# Mutating a helical minibinder against a PH domain-containing protein

A methionine on one of the target's strands offered a flexible, nonpolar side chain in a site otherwise rich in charged residues. The target was a PH domain-containing protein from a Thermoleophilaceae bacterium, and the binder was a 75-residue minibinder.

Target sequence: MDTRTVLGELGDLVEESEEVLDMAAGINAGHDGVIVVTDRRLVFIAPRRKLSLRHDKVTSVEVKGRRLGTRIVVSLPEGRTTFSGIRQRHANDLAELVRERTPAAG

Starting binder: HQSEKDAKKIKAGLKEFKELAEEIEEAGGKDKKKKKKLNKLFKKILKMLKENGSEDEAKDAGMLFAETFRRIRNA

That methionine, Met23, lay against the binder's Phe42, Ala66 and Phe69. The binder's second helix ran along the target's N-terminal helix and the loop after it, while its third helix stretched from target Thr3 to the helix carrying His90 and Asp93.

All structures and effects here were computed, by comparing predicted interfaces, and none was measured. Each trial mutated the parent sequence, meaning the best design up to that point, and was judged against it.

## Trial 1: F69H

F69H was predicted to destabilize the complex severely. Phe69, on the binder's third helix, had covered target Val20, Leu21 and Met23, whereas histidine reached only Val20. The smaller, more polar ring was probably a poor cover for this hydrophobic patch.

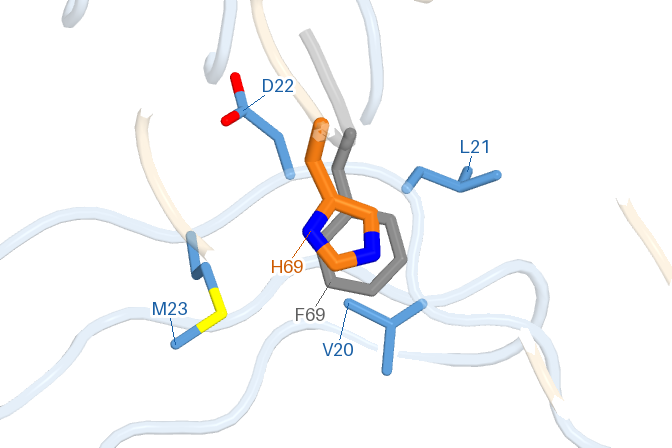
F69H beside target Val20, Leu21, Asp22 and Met23, with the old side chain gray, the new one orange and target residues blue. In every panel, a dashed line is a polar contact in that particular model; only those that persist from model to model count as bonds in the text.

## Trial 2: N39S/E55R/A58I/R73N

The N39S/E55R/A58I/R73N variant was predicted to bind far more weakly. In the parent, Asn39 hydrogen-bonded to the target's loop backbone, Glu55 and Ala58 met target Thr3 and Arg4, and Arg73 formed a salt bridge with target Asp93. The variant could not be placed reliably, so no single mutation could be blamed.

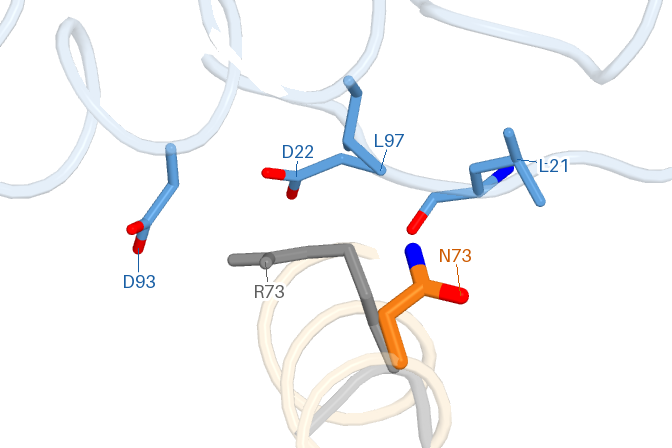
R73N, with the variant overlaid on the parent's pose, near target Leu21, Asp22, Asp93 and Leu97.

## Trial 3: N39D/L46S/E55W/G62F

With N39D/L46S/E55W/G62F, the complex was predicted to be much less stable, and its arrangement was uncertain. Aspartate brought negative charge toward an acidic target loop, serine replaced a leucine resting on target Leu7, Leu10 and Gly11, tryptophan removed Glu55's hydrogen-bonding carboxylate, and phenylalanine added bulk near target Leu7 and Met23. Any of these might have contributed.

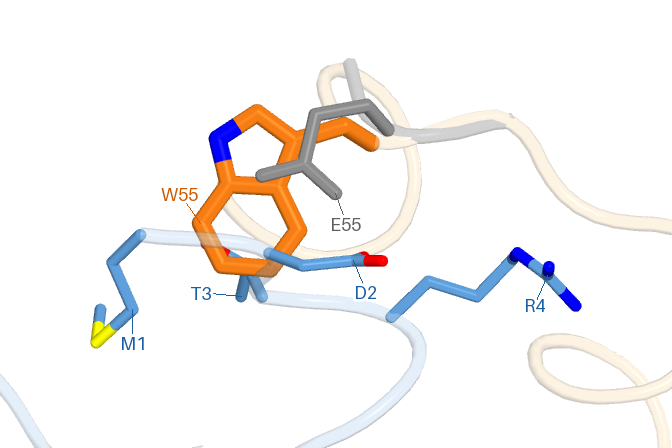
E55W, with the variant overlaid on the parent's pose, near target Met1, Asp2, Thr3 and Arg4.

## Trial 4: F42Y

F42Y was predicted to weaken binding. Phe42, on the binder's second helix, had nestled against target Leu10, Val20 and Met23. Tyrosine kept only Val20, and binder Ala66 also lost Met23. The added hydroxyl may have been hard to accommodate in these nonpolar surroundings.

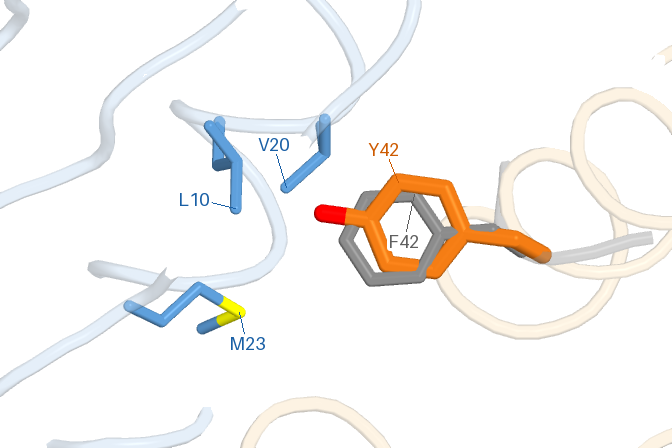
F42Y with target Leu10, Val20 and Met23.

## Trial 5: F65K

A large predicted loss of stability followed F65K. Phe65, on the binder's third helix, had only grazed target Met23, yet the lysine variant had no dependable binding position. So light a contact did not explain the loss. The ring may have supported the binder's own fold, or a charge may have been unwelcome beside the hydrophobic patch.

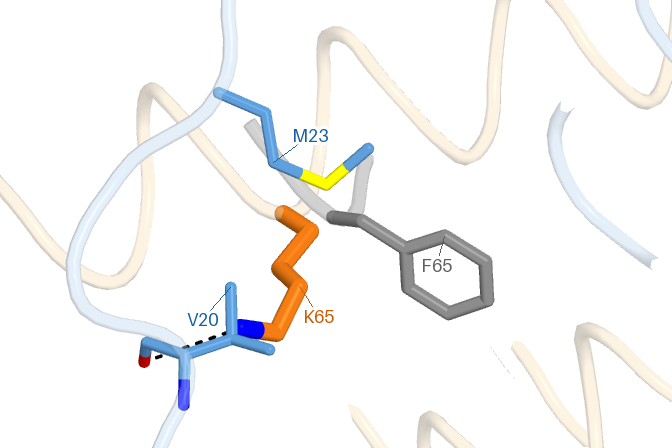
F65K with target Val20 and Met23.

## Trial 6: A58V

A58V was predicted to destabilize the complex strongly. Like alanine, valine touched target Thr3 and Arg4, and it also reached Leu7. However, nearby binder Glu55 lost its contact with target Asp2 and its hydrogen bond to the Thr3 backbone. The branched side chain may have wedged this close-fitting end of the interface apart.

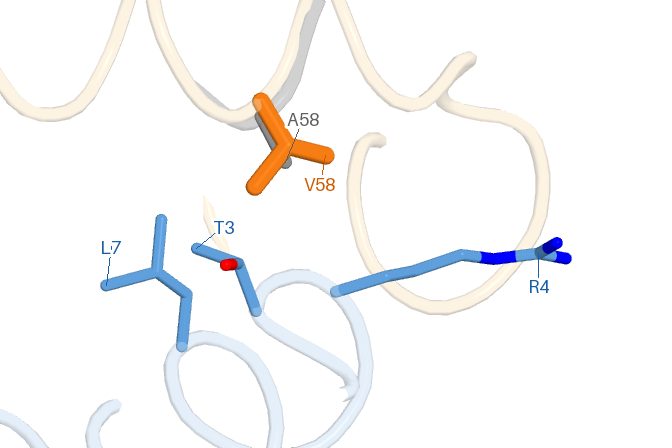
A58V with target Thr3, Arg4 and Leu7.

## Trial 7: L46F

The L46F variant was predicted to bind much more weakly. Phenylalanine met the same target residues as leucine, Leu7, Leu10 and Gly11, but binder Phe42 lost touch with Leu10. The contacts changed little for so large an effect, though a rigid ring may have fitted the target helix less snugly.

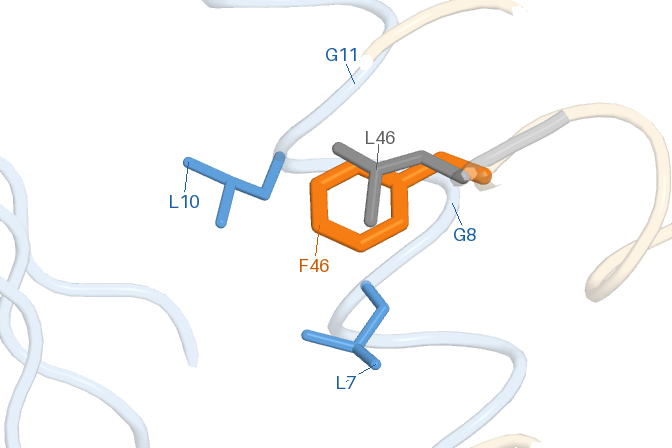
L46F with target Leu7, Gly8, Leu10 and Gly11.

## Trial 8: N39E/K43R/L49M/E51M

Together, N39E/K43R/L49M/E51M were predicted to destabilize the complex greatly. Glu39 lost asparagine's hydrogen bonds to the backbone of target Glu15, Glu16 and Glu18. Arg43 kept lysine's bond to the target Val14 backbone and added one to Gly11, while both methionines stayed peripheral. The salt bridge from binder Arg73 to target Asp93 also disappeared. Placing a carboxylate beside the acidic loop was a plausible cause, but it was not tested alone.

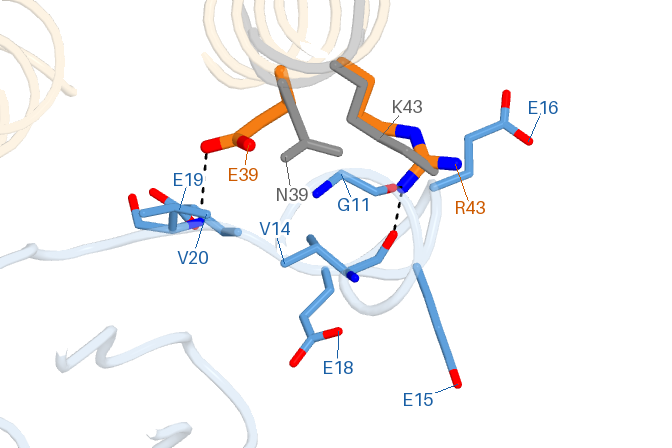
K43R and N39E with target Gly11, Val14, Glu15, Glu16, Glu18, Glu19 and Val20.

## Trial 9: E55Y

Binding was predicted to be far weaker with E55Y. Despite lying near the like-charged target Asp2, binder Glu55 had hydrogen-bonded to the Thr3 side chain and the backbone of Thr3 and Arg4. Tyrosine merely brushed this region, and binder Lys50 and Lys59 lost contacts nearby. A carboxylate suits the free backbone NH groups at the start of a helix, which probably outweighed the repulsion.

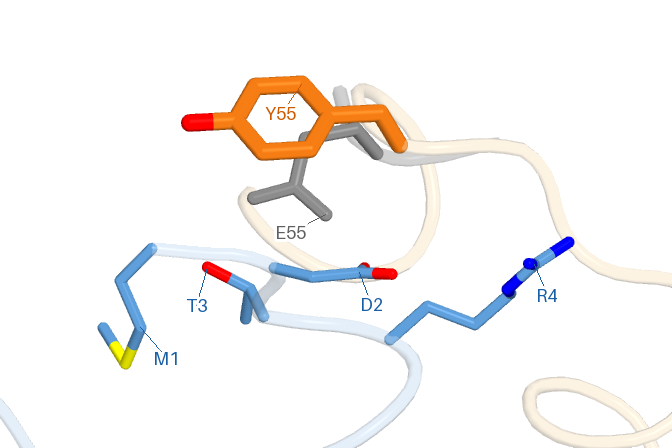
E55Y with target Met1, Asp2, Thr3 and Arg4.

## Trial 10: L49D

L49D was predicted to destabilize the complex. Leu49, on the binder's second helix, had lightly touched target Arg4 and Leu7, and aspartate stayed near only Arg4, without forming a salt bridge. Farther off, binder Lys35 lost its salt bridge to target Glu19. Aspartate's low helix propensity and its charge near Leu7 may both have mattered.

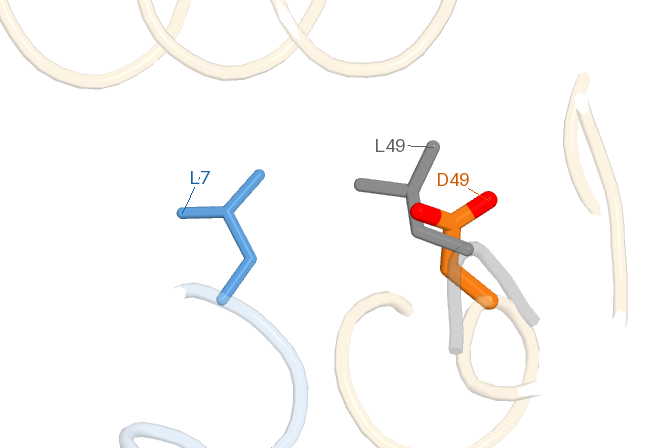
L49D with target Leu7.

## Trial 11: F42W

The F42W variant was predicted to bind more weakly. Tryptophan retained phenylalanine's contacts and added target Val14, but binder Leu46 lost target Leu10, Glu55 lost its bond to the target Arg4 backbone, and Arg73 lost its salt bridge. As with tyrosine, a larger side chain here seemed to disturb other parts of the interface.

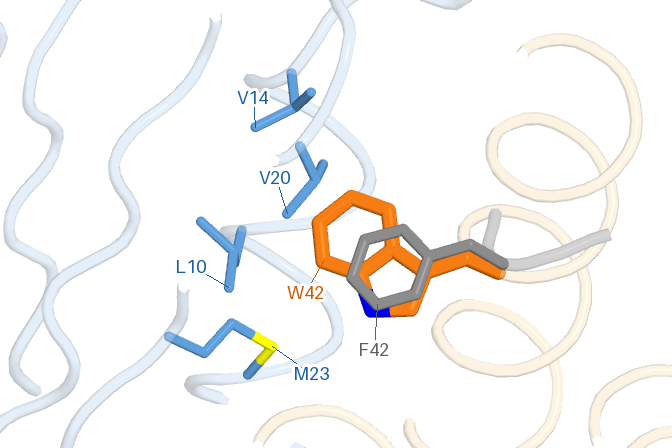
F42W with target Leu10, Val14, Val20 and Met23.

## Trial 12: A66E

A66E was predicted to stabilize the complex. Ala66, on the binder's third helix, had touched target Met23, whereas glutamate extended to Ala24 and His90. Binder Phe69 gained contact with target Asp22, and the backbone of binder Leu49 gained a hydrogen bond to target Arg4, although the Lys35 salt bridge was lost. The longer, polar side chain probably suited the histidine at the edge of the hydrophobic patch. This variant became the parent sequence.

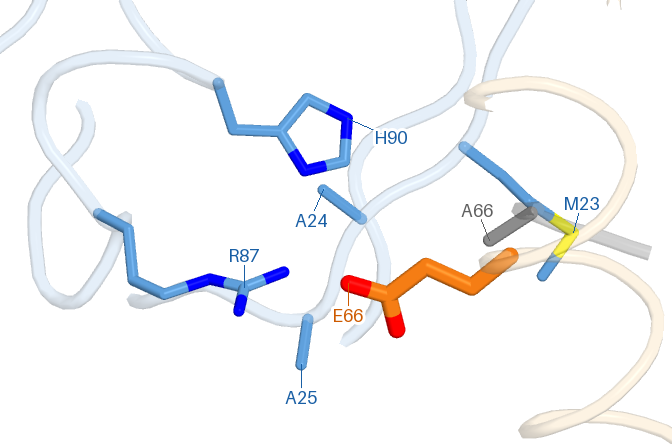
A66E with target Met23, Ala24, Ala25, Arg87 and His90.

## Trial 13: S54T

S54T left predicted binding essentially unchanged. In the loop between the binder's second and third helices, serine and threonine alike only skimmed target Arg4, so the extra methyl group had little to act on. The parent was kept.

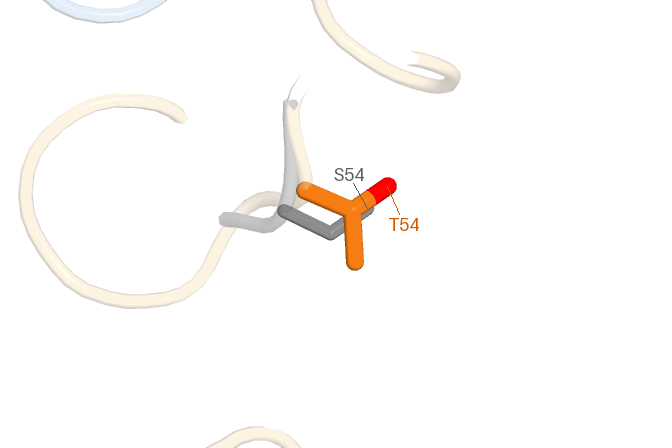
S54T, with no target residue close enough to be drawn.

## Trial 14: K35L/S54T/R70S/N74H

The K35L/S54T/R70S/N74H variant was predicted to bind more tightly. Asn74, near the end of the binder's third helix, had hardly reached target Asp93, but histidine lay against it and formed a hydrogen bond. Ser70 gave up arginine's contact with target His90, while Leu35 and Thr54 remained marginal. The new bond was a plausible source of the gain, though N74H was never isolated. All four mutations joined A66E in the parent sequence.

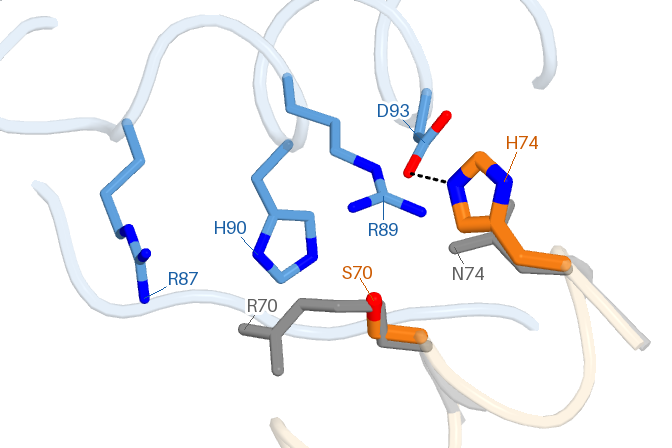
R70S and N74H with target Arg87, Arg89, His90 and Asp93.

## Trial 15: E51K/A58L/F69Y/R73H

E51K/A58L/F69Y/R73H was predicted to destabilize the complex markedly. Binder Arg73 had by then formed salt bridges with target Asp93, Glu96 and Glu100, and histidine kept none of them. Tyr69 lost target Leu21 and Asp22, Leu58 lost target Thr3, and Lys51 made no lasting contact. Binder Glu55 again lost its bond to the Thr3 backbone, echoing A58V. These losses could not be weighed separately.

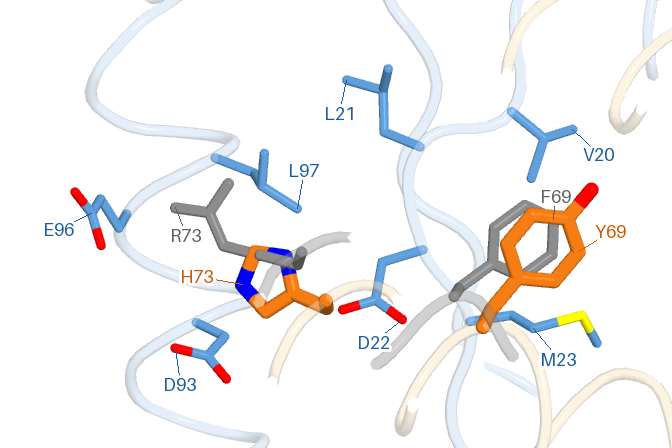
R73H and F69Y with target Val20, Leu21, Asp22, Met23, Asp93, Glu96 and Leu97.

## Trial 16: L49F/G53D/A58V/R73Q

Much weaker binding was predicted for L49F/G53D/A58V/R73Q, which could not be positioned with confidence. The backbones of binder Leu49 and Gly53 had hydrogen-bonded to target Arg4, and glutamine lacked the charge behind Arg73's salt bridges. A58V had already been costly alone, but the share of each mutation here was unknown.

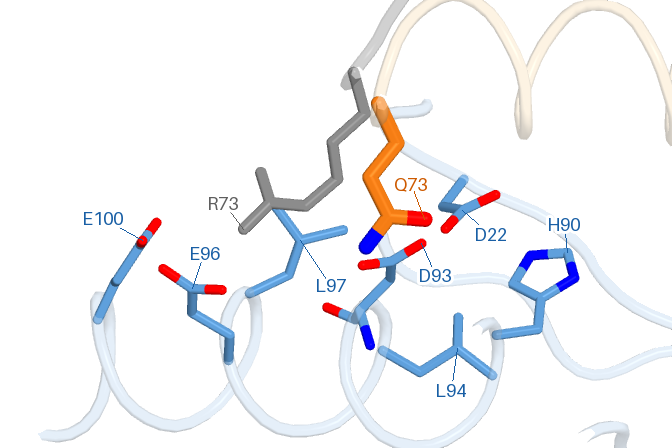
R73Q, with the variant overlaid on the parent's pose, near target Asp22, His90, Asp93, Leu94, Glu96, Leu97 and Glu100.

## Trial 17: L35I/L46F/F65S/H74Y

The combination L35I/L46F/F65S/H74Y was predicted to make the complex far less stable. Phe46 lost leucine's contact with target Gly11, and Ser65 withdrew from target Met23, against which Phe65 had settled. Tyr74 preserved the hydrogen bond to target Asp93, and Ile35 stayed peripheral. Given the earlier single mutations, positions 46 and 65 were the likelier causes.

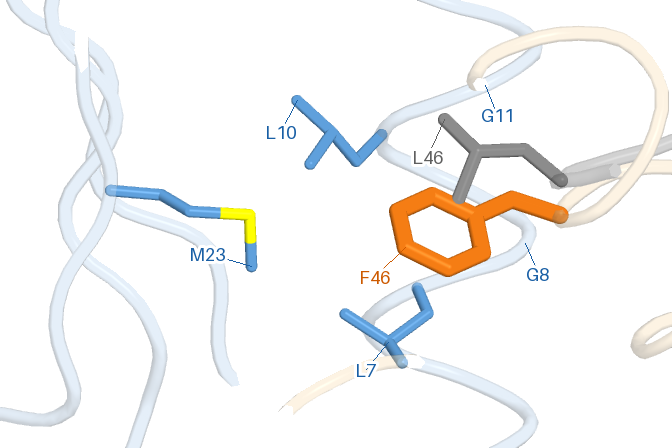
L46F with target Leu7, Gly8, Leu10, Gly11 and Met23.

## Trial 18: K59H

K59H made no appreciable difference to predicted stability. Lys59, on the binder's third helix, had leaned against target Thr3, while histidine only brushed it. That contact apparently contributed little, and the parent was retained.

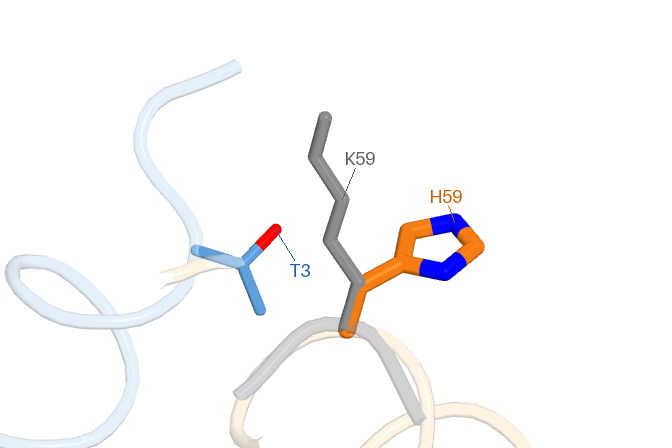
K59H with target Thr3.

## Trial 19: F42I

The F42I variant was predicted to bind about as tightly as the parent, which was kept. Isoleucine held no steady contact in place of phenylalanine's with target Leu10, Val20 and Met23, and binder Lys43 no longer rested against target Val14. The contacts did not explain this tolerance. Position 42 may have been more sensitive to added bulk or polarity than to a smaller hydrophobic residue.

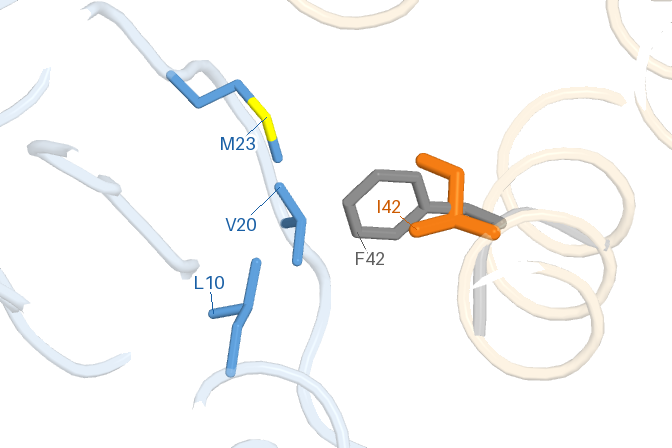
F42I with target Leu10, Val20 and Met23.

## The final design

The best design came from trial 14 and carried K35L/S54T/A66E/R70S/N74H. It was predicted to bind far more tightly than the starting binder, with a confidently modelled interface.

Final binder: HQSEKDAKKIKAGLKEFKELAEEIEEAGGKDKKKLKKLNKLFKKILKMLKENGTEDEAKDAGMLFEETFSRIRHA

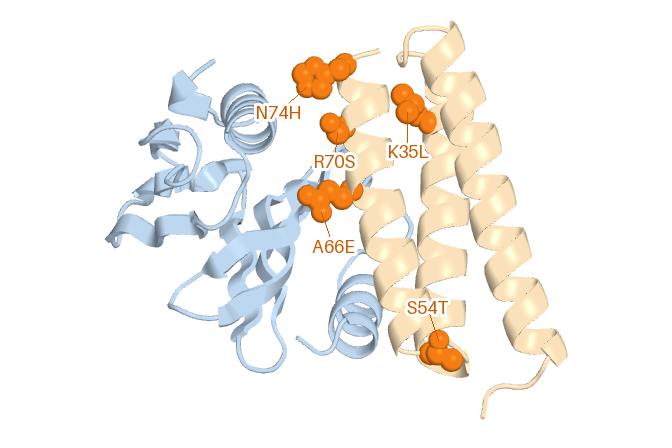
The whole final complex, with the target pale blue, the binder pale orange and side chains that differ from the start as orange spheres.

## What this target wants from a binder

The predictions favored a nonpolar center over target Leu7, Leu10, Val20 and Met23, with leucine at binder position 46 and phenylalanine at 65 and 69. Position 42 accepted phenylalanine or isoleucine, but not the larger tyrosine or tryptophan. At the start of the target's first helix, they favored Glu55 for hydrogen bonding and a small Ala58 beside it.

Around that center, the preferred side chains were polar. Glu66 reached target His90, hydrogen-bonding to it in the final model, and gave the only gain traced to a single mutation. Arg73 and His74 engaged the acidic helix around target Asp93, and Asn39 and Lys43 bonded to the backbone of the target's acidic loop, although none of these was tested alone. Positions 54 and 59 tolerated the substitutions tried.

The predictions argued against extra bulk at 42, 46 and 58, against polar or charged replacements at 49, 65 and 69, and against trading Glu55 for an aromatic ring. Reaching an additional target residue did not help when neighboring interactions were lost in exchange.